The target, an ABC transporter domain-containing protein: MLDASGLRYGVAGQPAVLDDVSLTLDAGEWLGLDGVSGAGKSTLGHLLAGHLTPQAGTVTVDGAPLPRRGLRPVQWLPQSPELAVNPRWRVKQILEEAWTPPDALRDAFGIEPAWMNRFPQALSGGELQRVCVLRALAPGVRYLVADEISSMLDPLTQLALWQGLRRVADERQLGVLVISHDAALLNRLCSRRLTLSDGRLRPPKRYGAPPATAPGQSPASR

The starting design, a 63-residue minibinder: MTPLEKAMEAHKFFGSYEAFKEFARQNGLTEDDFEGLESGELPEEEIVEKFYQKFLKEKAANQ

Predicted starting complex, target first:
């Protein structure tokens, strides 16, 4: 379980960006997070990933503190993949930064061999995003923070991205925090959701009863 | 192939979502289908299959 308890983060002389924020994310769970722009959603994502140190509170994975070195069990996926890569690296270097993804996963994410010697500027945003997602899926990763990762993609590419990620997350029992302003997306992907407002989490919004038919389950683990 | 994989193959062939959308509009997808895609819902499998068969003819004509 990823457990954030009593998190506080801010800048001296200003209102706290986060003030007493607590959440849990179970293995295999998909949790939605919404809120207005500037509500602290990305700051919370960085705290969970261990990119920032909270001024109060803790972040743990199965009761252990986040490691200071080595592979982080919580990976943060940025909205703009172009800003998350070294633009002077070839795609092969970017993809293989933390591990060498096996060919079966490269194929599943539509990563083409022809991209390996290209620079990131020669890929579409959707192509580069799939590279960044697969880079983050090293063995030992247990949780993902998906910070608006599909907001810049066309609808069909979004659907392909999320279905590919769902399949890997189900196979590996990854917990996924989905940060988005898109309520329809969160309703489709997540079993529950929270709203971040004024540096605090609030109960989920009420949308009425779930649809009478649950989505048909694809046969698991094929 | 899944319906999503079929749609993605066509998307890749046309090179952009807008080019895919134009071909799909002419070949069986409705405005409701495109609204569904924007909310993350693929069209009915029968609709995708019918579209895909027309796409295969288009692909062969360009090879």
């Amino acid at each position: 379980m990823l457990d954030a308890s009593g998190l506080r983060y801010g800048v001296a002389g200003q209102p706290a960006v986060l003030d007493d924020v607590s959440l849990t994310l179970d293995a295999g769970e998909w949790l939605g997070l919404d809120g207005v722009s500037g509500a602290g959603k990305s700051t919370l994502g960085h705290l969970l990933a261990g990119h920032l140190t909270p001024q109060a509170g803790t972040v743990t994975v199965d009761g252990a503190p986040l490691p200071r070195r080595g592979l982080r069990p919580v990976q943060w996926l940025p909205q703009s993949p172009e800003l998350a890569v070294n633009p002077r690296w070839r795609v092969k270097q970017i993809l293989e930064e933390a591990w060498t993804p096996p060919d079966a996963l490269r194929d599943a994410f539509g990563i083409e061999p022809a991209w390996m010697n290209r620079f990131p500027q020669a890929l579409s945003g959707g192509e580069l995003q799939r590279v960044c997602v697969l880079r983050a899926l090293a063995p030992g990763v247990r949780y993902l923070v998906a910070d608006e990762i599909s907001s810049m993609l066309d609808p069909l590419t979004q659907l392909a991205l999320w279905q590919g990620l769902r399949r890997v997350a189900d196979e590996r029992q990854l917990g996924v925090l989905v940060i988005s302003h898109d309520a329809a997306l969160l309703n489709r992907l997540c079993s529950r959701r929270l709203t971040l407002s004024d540096g605090r989490l609030r109960p989920p919004k009420r949308y009425g009863a779930p649809p009478a038919t649950a989505p048909g389950q694809s046969p698991a683990s094929r | 192939m899944t319906p999503l994989e079929k749609a993605m193959e066509a998307h890749k062939f046309f090179g952009s979502y807008e080019a895919f959308k134009e071909f799909a509009r002419q070949n069986g997808l409705t405005e409701d289908d495109f609204e569904g895609l924007e909310s993350g819902e693929l069209p009915e499998e029968e609709i995708v299959e019918k579209f895909y068969q027309k796409f295969l003819k288009e692909k062969a004509a360009n090879q």

The site is largely helical and nonpolar. One stretch of the target presents P155, L156, Q158, L159, A160, W162 and Q163, and another presents L185, R188 and L189. The acidic E112 and D154 sit in loops.

All structures and binding outcomes here are computer predictions, not measurements. Each candidate is made from the parent sequence, meaning the best design so far, and changes always refer to the binder.

## Candidate 1: H11F and L42I

H11, in the binder's first helix, hydrogen-bonds to target D154 and rests against L156, while the loop residue L42 meets target L159. Once H11F and L42I are made, the binder is predicted to grip the target far more loosely than the parent sequence does. No reliable complex emerges. Phenylalanine cannot keep the hydrogen bond, a plausible cost, though L42I may contribute.

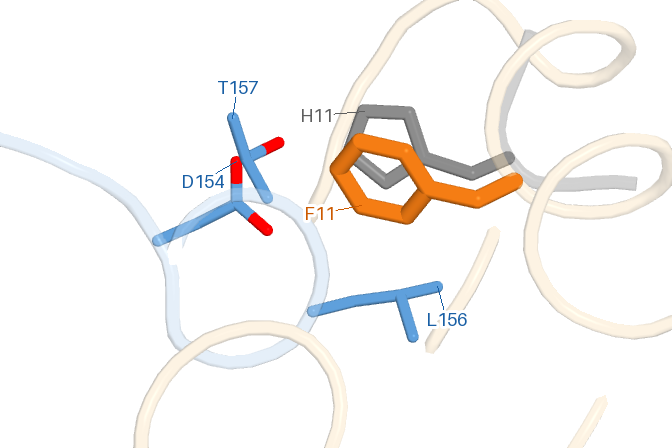
H11F laid onto the parent's pose, with the old side chain gray, the new one orange, and target D154, L156 and T157 blue. Only one of the repeated predictions is pictured each time, with dashes for its possible hydrogen bonds; a bond that most other predictions lack is treated as absent in the text.

## Candidate 2: M8F and L42I

L42I now accompanies a change at M8, which lies in the first helix against target L156 and A160. This variant's predicted affinity is much lower than the parent's. Its placement is uncertain, but a rigid ring may fit poorly where flexible methionine sits.

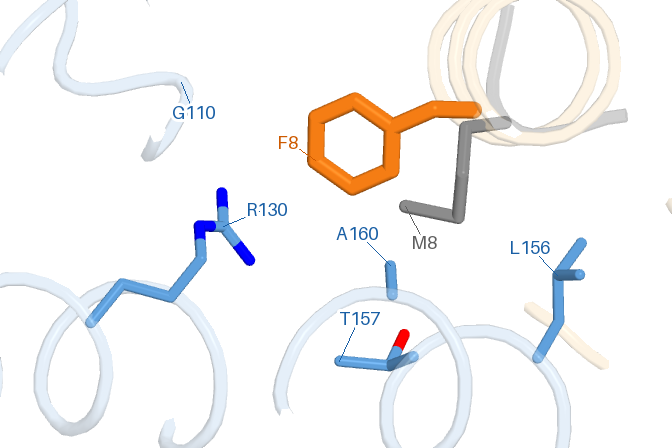
M8F laid onto the parent's pose, near target L156, T157 and A160.

## Candidate 3: H11I and G40I

Isoleucine replaces both H11, the partner of target D154, and G40, a loop residue that only grazes target L159 and R188. According to the prediction, the pair makes the binder far worse at holding the target. The new contacts cannot be trusted. Losing the polar group at position 11 could be enough, so this says little about G40I alone.

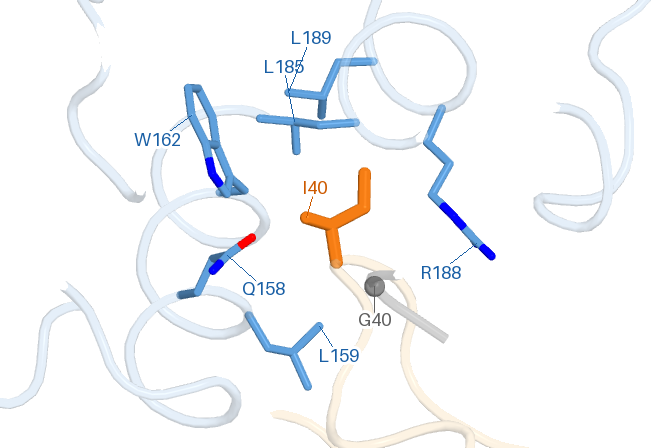
G40I among target Q158, L159, W162, L185, R188 and L189.

## Candidate 4: L4V and M8A

Consider shortening two side chains of the first helix: L4, which contacts target L159, A160 and Q163, and M8, which contacts target L156 and A160. Doing so badly hurts predicted binding and leaves no dependable pose. Valine and alanine probably cover too little of this nonpolar surface.

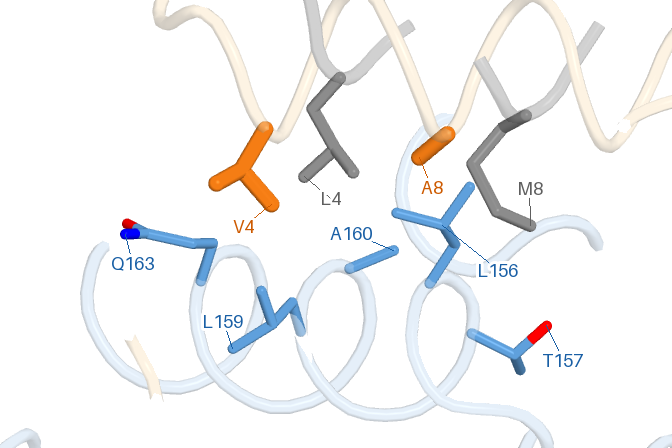
L4V and M8A facing target L156, L159, A160 and Q163.

## Candidate 5: E38F and S39E

In the binder's third helix, E38 leans on target P155, and S39 has a backbone hydrogen bond with target R188. When E38F and S39E go in, computed affinity falls. A ring beside proline and an acid near arginine look reasonable on paper, but the modelled complex is too uncertain to explain the loss.

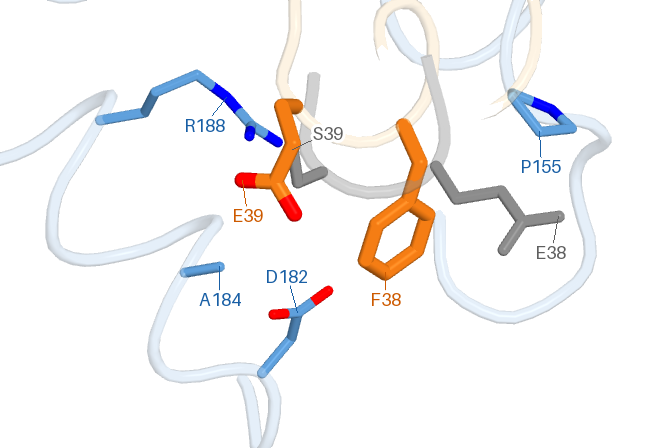
E38F and S39E with target P155, D182, A184 and R188.

## Candidate 6: K12N and L37D

K12, in the first helix, forms a salt bridge with target E112, and L37, in the third, brushes target P155 and L156. Predicted affinity after K12N and L37D stands far below that of the parent sequence, with no settled binding mode. Asparagine gives up the charge pair, and aspartate puts a charge near nonpolar residues. Either could be responsible.

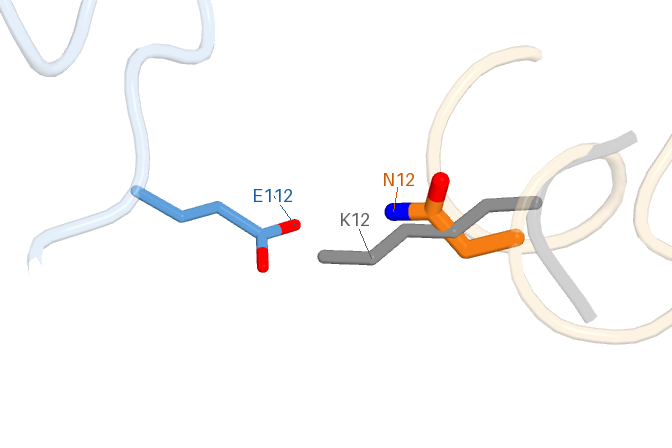
K12N laid onto the parent's pose, opposite target E112.

## Candidate 7: L4F and E38S

These changes enlarge L4, next to target L159, A160 and Q163, and shorten E38, next to target P155. With both made, the binder is expected to grip more loosely than the parent does. Its position is unresolved, though the ring may crowd the target helix and serine may fall short of the proline.

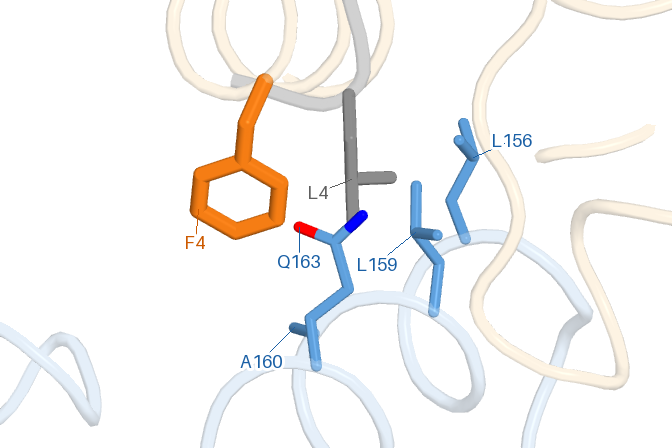
L4F beside target L156, L159, A160 and Q163.

## Candidate 8: H11F and S39Y

Aromatic residues replace H11 and S39, the hydrogen-bonding partners of target D154 and R188 respectively. The variant's modelled affinity is far lower than the parent's, and it finds no convincing placement. The bond from S39 involves the backbone and need not depend on serine, so suspicion falls more on H11F, without proof.

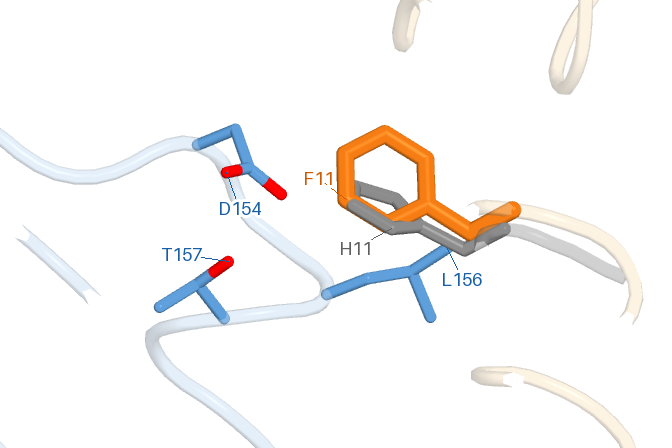
H11F with target D154, L156 and T157.

## Candidate 9: H11F and K12H

This pair alters the neighbors that engage target D154 and E112. According to the prediction, it makes the binder worse at holding the target. No contacts can be assigned with confidence, but phenylalanine and a mostly neutral histidine probably serve those acids poorly. The starting design is still the parent sequence.

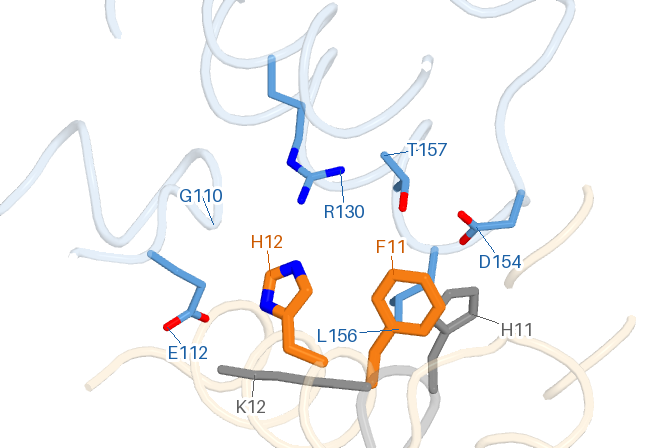
H11F and K12H near target E112, R130, D154 and L156.

## Candidate 10: F20M and E38K

Take F20, which reaches target L156 from the second helix, and E38, which lies against target P155. Changing them to methionine and lysine helps predicted binding, and both changes enter the parent sequence.

M20 and K38 keep the same partners, so the contacts do not explain the gain. Removing a negative charge in the vicinity of target D154 may help, but neither change is tested alone.

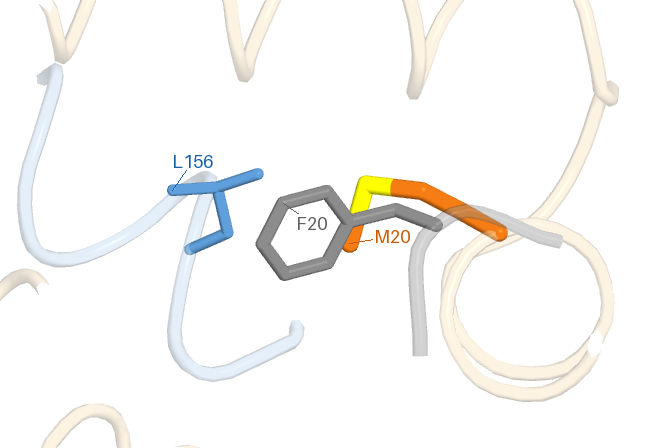
F20M beside target L156.

## Candidate 11: M8L and Y17Q

M8 touches target L156 and A160, while Y17, in the second helix, spans target D154, P155 and L156. With M8L and Y17Q in the binder, predicted affinity falls sharply, and the pose becomes unreliable. Glutamine lacks tyrosine's broad face, and branched leucine may not follow methionine's path.

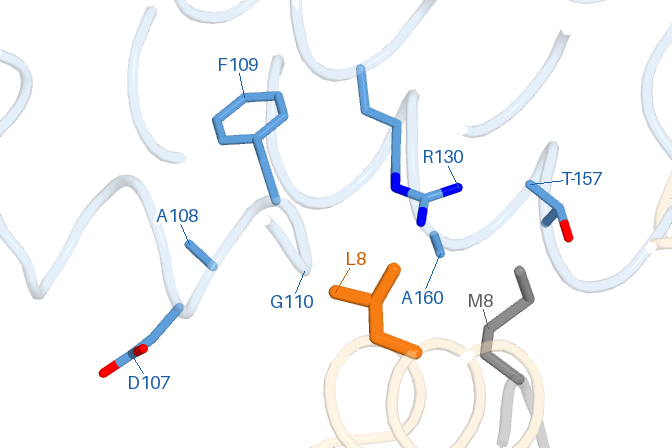
M8L with target F109, G110, R130, T157 and A160.

## Candidate 12: H11R and Y17F

H11 and Y17 both meet target D154 and L156, and Y17 also covers target P155. Computed affinity after H11R and Y17F stands below that of the parent sequence.

R11 forms a salt bridge with target D154 and still touches L156, while F17 keeps all of tyrosine's partners. The cost may lie in arginine's size and flexibility or in the missing hydroxyl. A new salt bridge does not guarantee a better design.

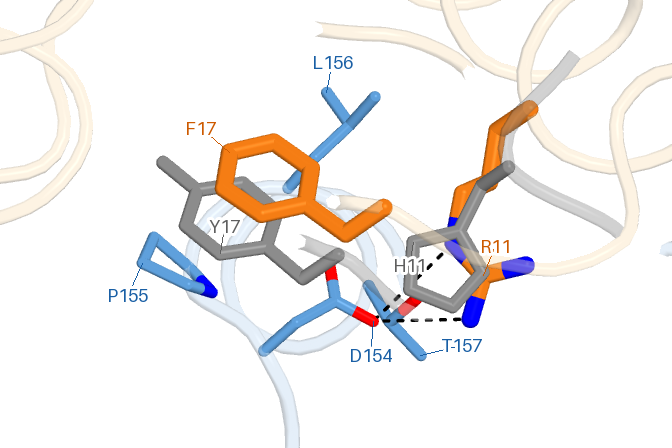
H11R and Y17F around target D154, P155, L156 and T157.

## Candidate 13: A7L and K12R

In the first helix, A7 contacts target L156 and K12 pairs with target E112. Once A7L and K12R are made, the binder is predicted to grip more tightly than the parent does, and both are carried forward.

L7 lies against target L156, while binder M20 largely loses that contact and R12 only skims target E112. Fuller burial of L156 by leucine seems a likelier explanation than better charge pairing, though the two changes are not separated.

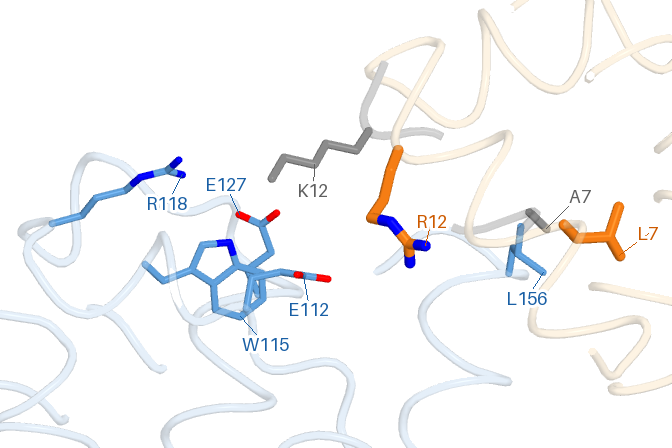
A7L and K12R with target E112, W115, R118, E127 and L156.

## Candidate 14: H11Y and Y17M

Tyrosine replaces H11, the hydrogen-bond partner of target D154, and methionine replaces the Y17 ring over target D154, P155 and L156. The variant's predicted affinity is much lower than the parent's, and no trustworthy complex results. Tyrosine may hold its hydroxyl too far out to stand in for histidine, and methionine may cover less than a ring.

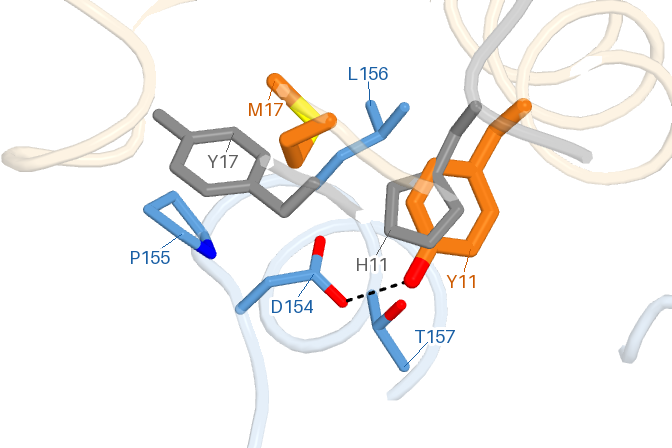
H11Y and Y17M near target D154, P155, L156 and T157.

## Candidate 15: M20F and G40L

Both residues have only marginal contact in the parent, M20 with target L156 and G40 with target L159 and R188. According to the prediction, M20F and G40L make the binder far better at holding the target. This becomes the parent sequence.

F20 regains contact with target L156, and L40 settles among target Q158, L159, W162, L185, R188 and L189. The backbone hydrogen bond between binder S39 and target R188 disappears. Leucine filling a mostly nonpolar patch that glycine leaves open probably outweighs that loss, although F20 may share the credit.

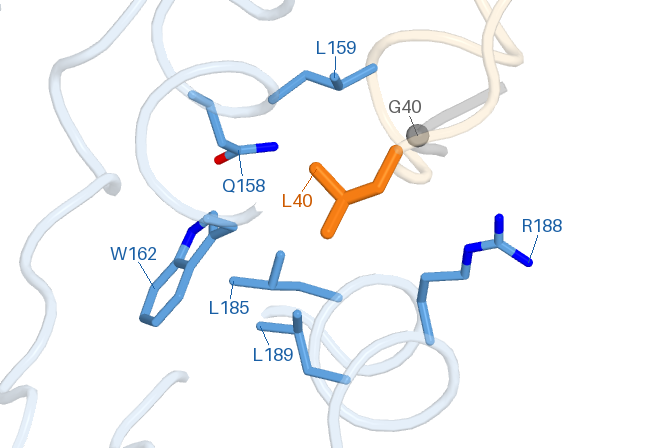
G40L among target Q158, L159, W162, L185, R188 and L189.

## Candidate 16: M8Q and L37G

Turn to M8, against target L156 and A160, and L37, now lightly touching target P155, L156, Q158 and L159. Replacing them with glutamine and glycine severely hurts predicted binding. The binder's placement is doubtful. Glutamine may be too polar for its surroundings, and glycine could loosen the third helix.

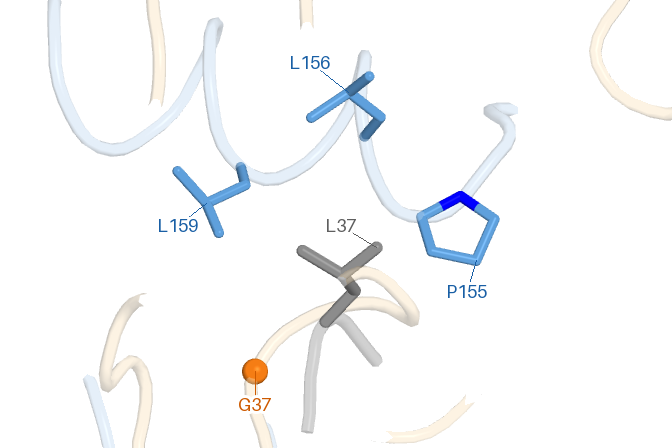
L37G laid onto the parent's pose, near target P155, L156 and L159.

## Candidate 17: L4I and L7I

L4 meets target L159, A160 and Q163, and L7 meets target L156. When both become isoleucine, modelled affinity falls steeply. I4 and I7 touch the same target residues, so the contacts offer no explanation. Branching closer to the backbone may spoil the fit or make the first helix less stable.

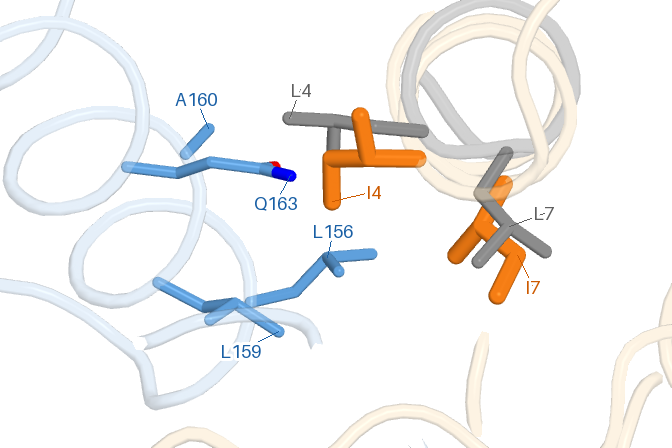
L4I and L7I facing target L156, L159, A160 and Q163.

## Candidate 18: F20Q and L40A

F20 rests on target L156, and L40 occupies the patch around target W162 and L185. Predicted affinity after F20Q and L40A stands far below that of the parent sequence, with no well-defined complex. Both changes remove nonpolar surface, which probably leaves these parts of the target poorly covered.

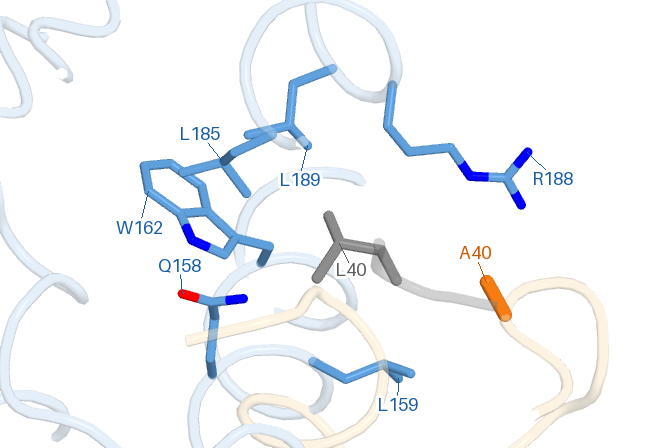
L40A laid onto the parent's pose, among target Q158, L159, W162, L185, R188 and L189.

## The resulting design

Candidate 15 is the best overall: MTPLEKLMEAHRFFGSYEAFKEFARQNGLTEDDFEGLKSLELPEEEIVEKFYQKFLKEKAANQ

It differs from the start by A7L, K12R, E38K and G40L, with position 20 back at phenylalanine. Its interface is modelled with confidence, and its predicted binding is far better than the starting design's.

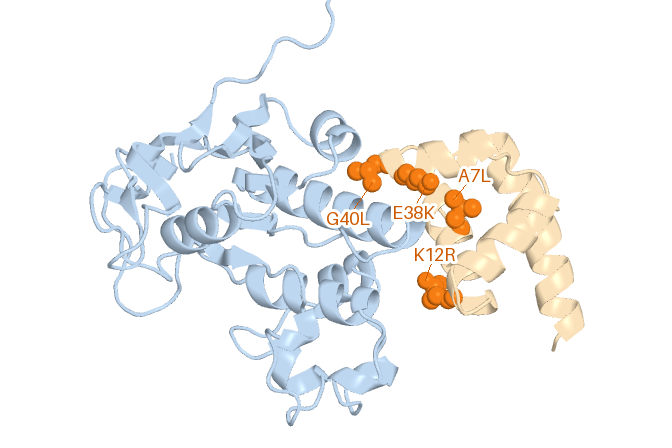
The whole final complex, with the target pale blue, the binder pale orange, and side chains that differ from the start as orange spheres.

The predictions favor a binder that surrounds target L156 and extends nonpolar contact toward target W162 and L185. Binder L7, M8, H11, Y17 and F20 do the surrounding, L4 and L42 cover target L159, and L40 reaches across both helical stretches. The preferred side chains are leucine at 4, 7 and 40, methionine at 8 and tyrosine at 17. Position 20 appears to accept phenylalanine or methionine.

Among the polar contacts, the predictions favor histidine at 11 for its hydrogen bond to target D154. Every candidate that replaces it ranks lower, though each carries a second change. A positive side chain suits position 12, and R12 does form a salt bridge with target E112 in the final model. Lysine suits 38, where it lies along target P155 and has a backbone hydrogen bond with target Q158.

Because the changes come in pairs, the cautions about single positions are inferences. The predictions argue against valine, isoleucine or phenylalanine at 4, isoleucine at 7, giving up methionine at 8 or the ring at 17, aspartate or glycine at 37, a polar residue at 20, and a small one at 40. Shape seems to matter alongside nonpolar character, since even conservative swaps in the first helix can carry a large predicted cost.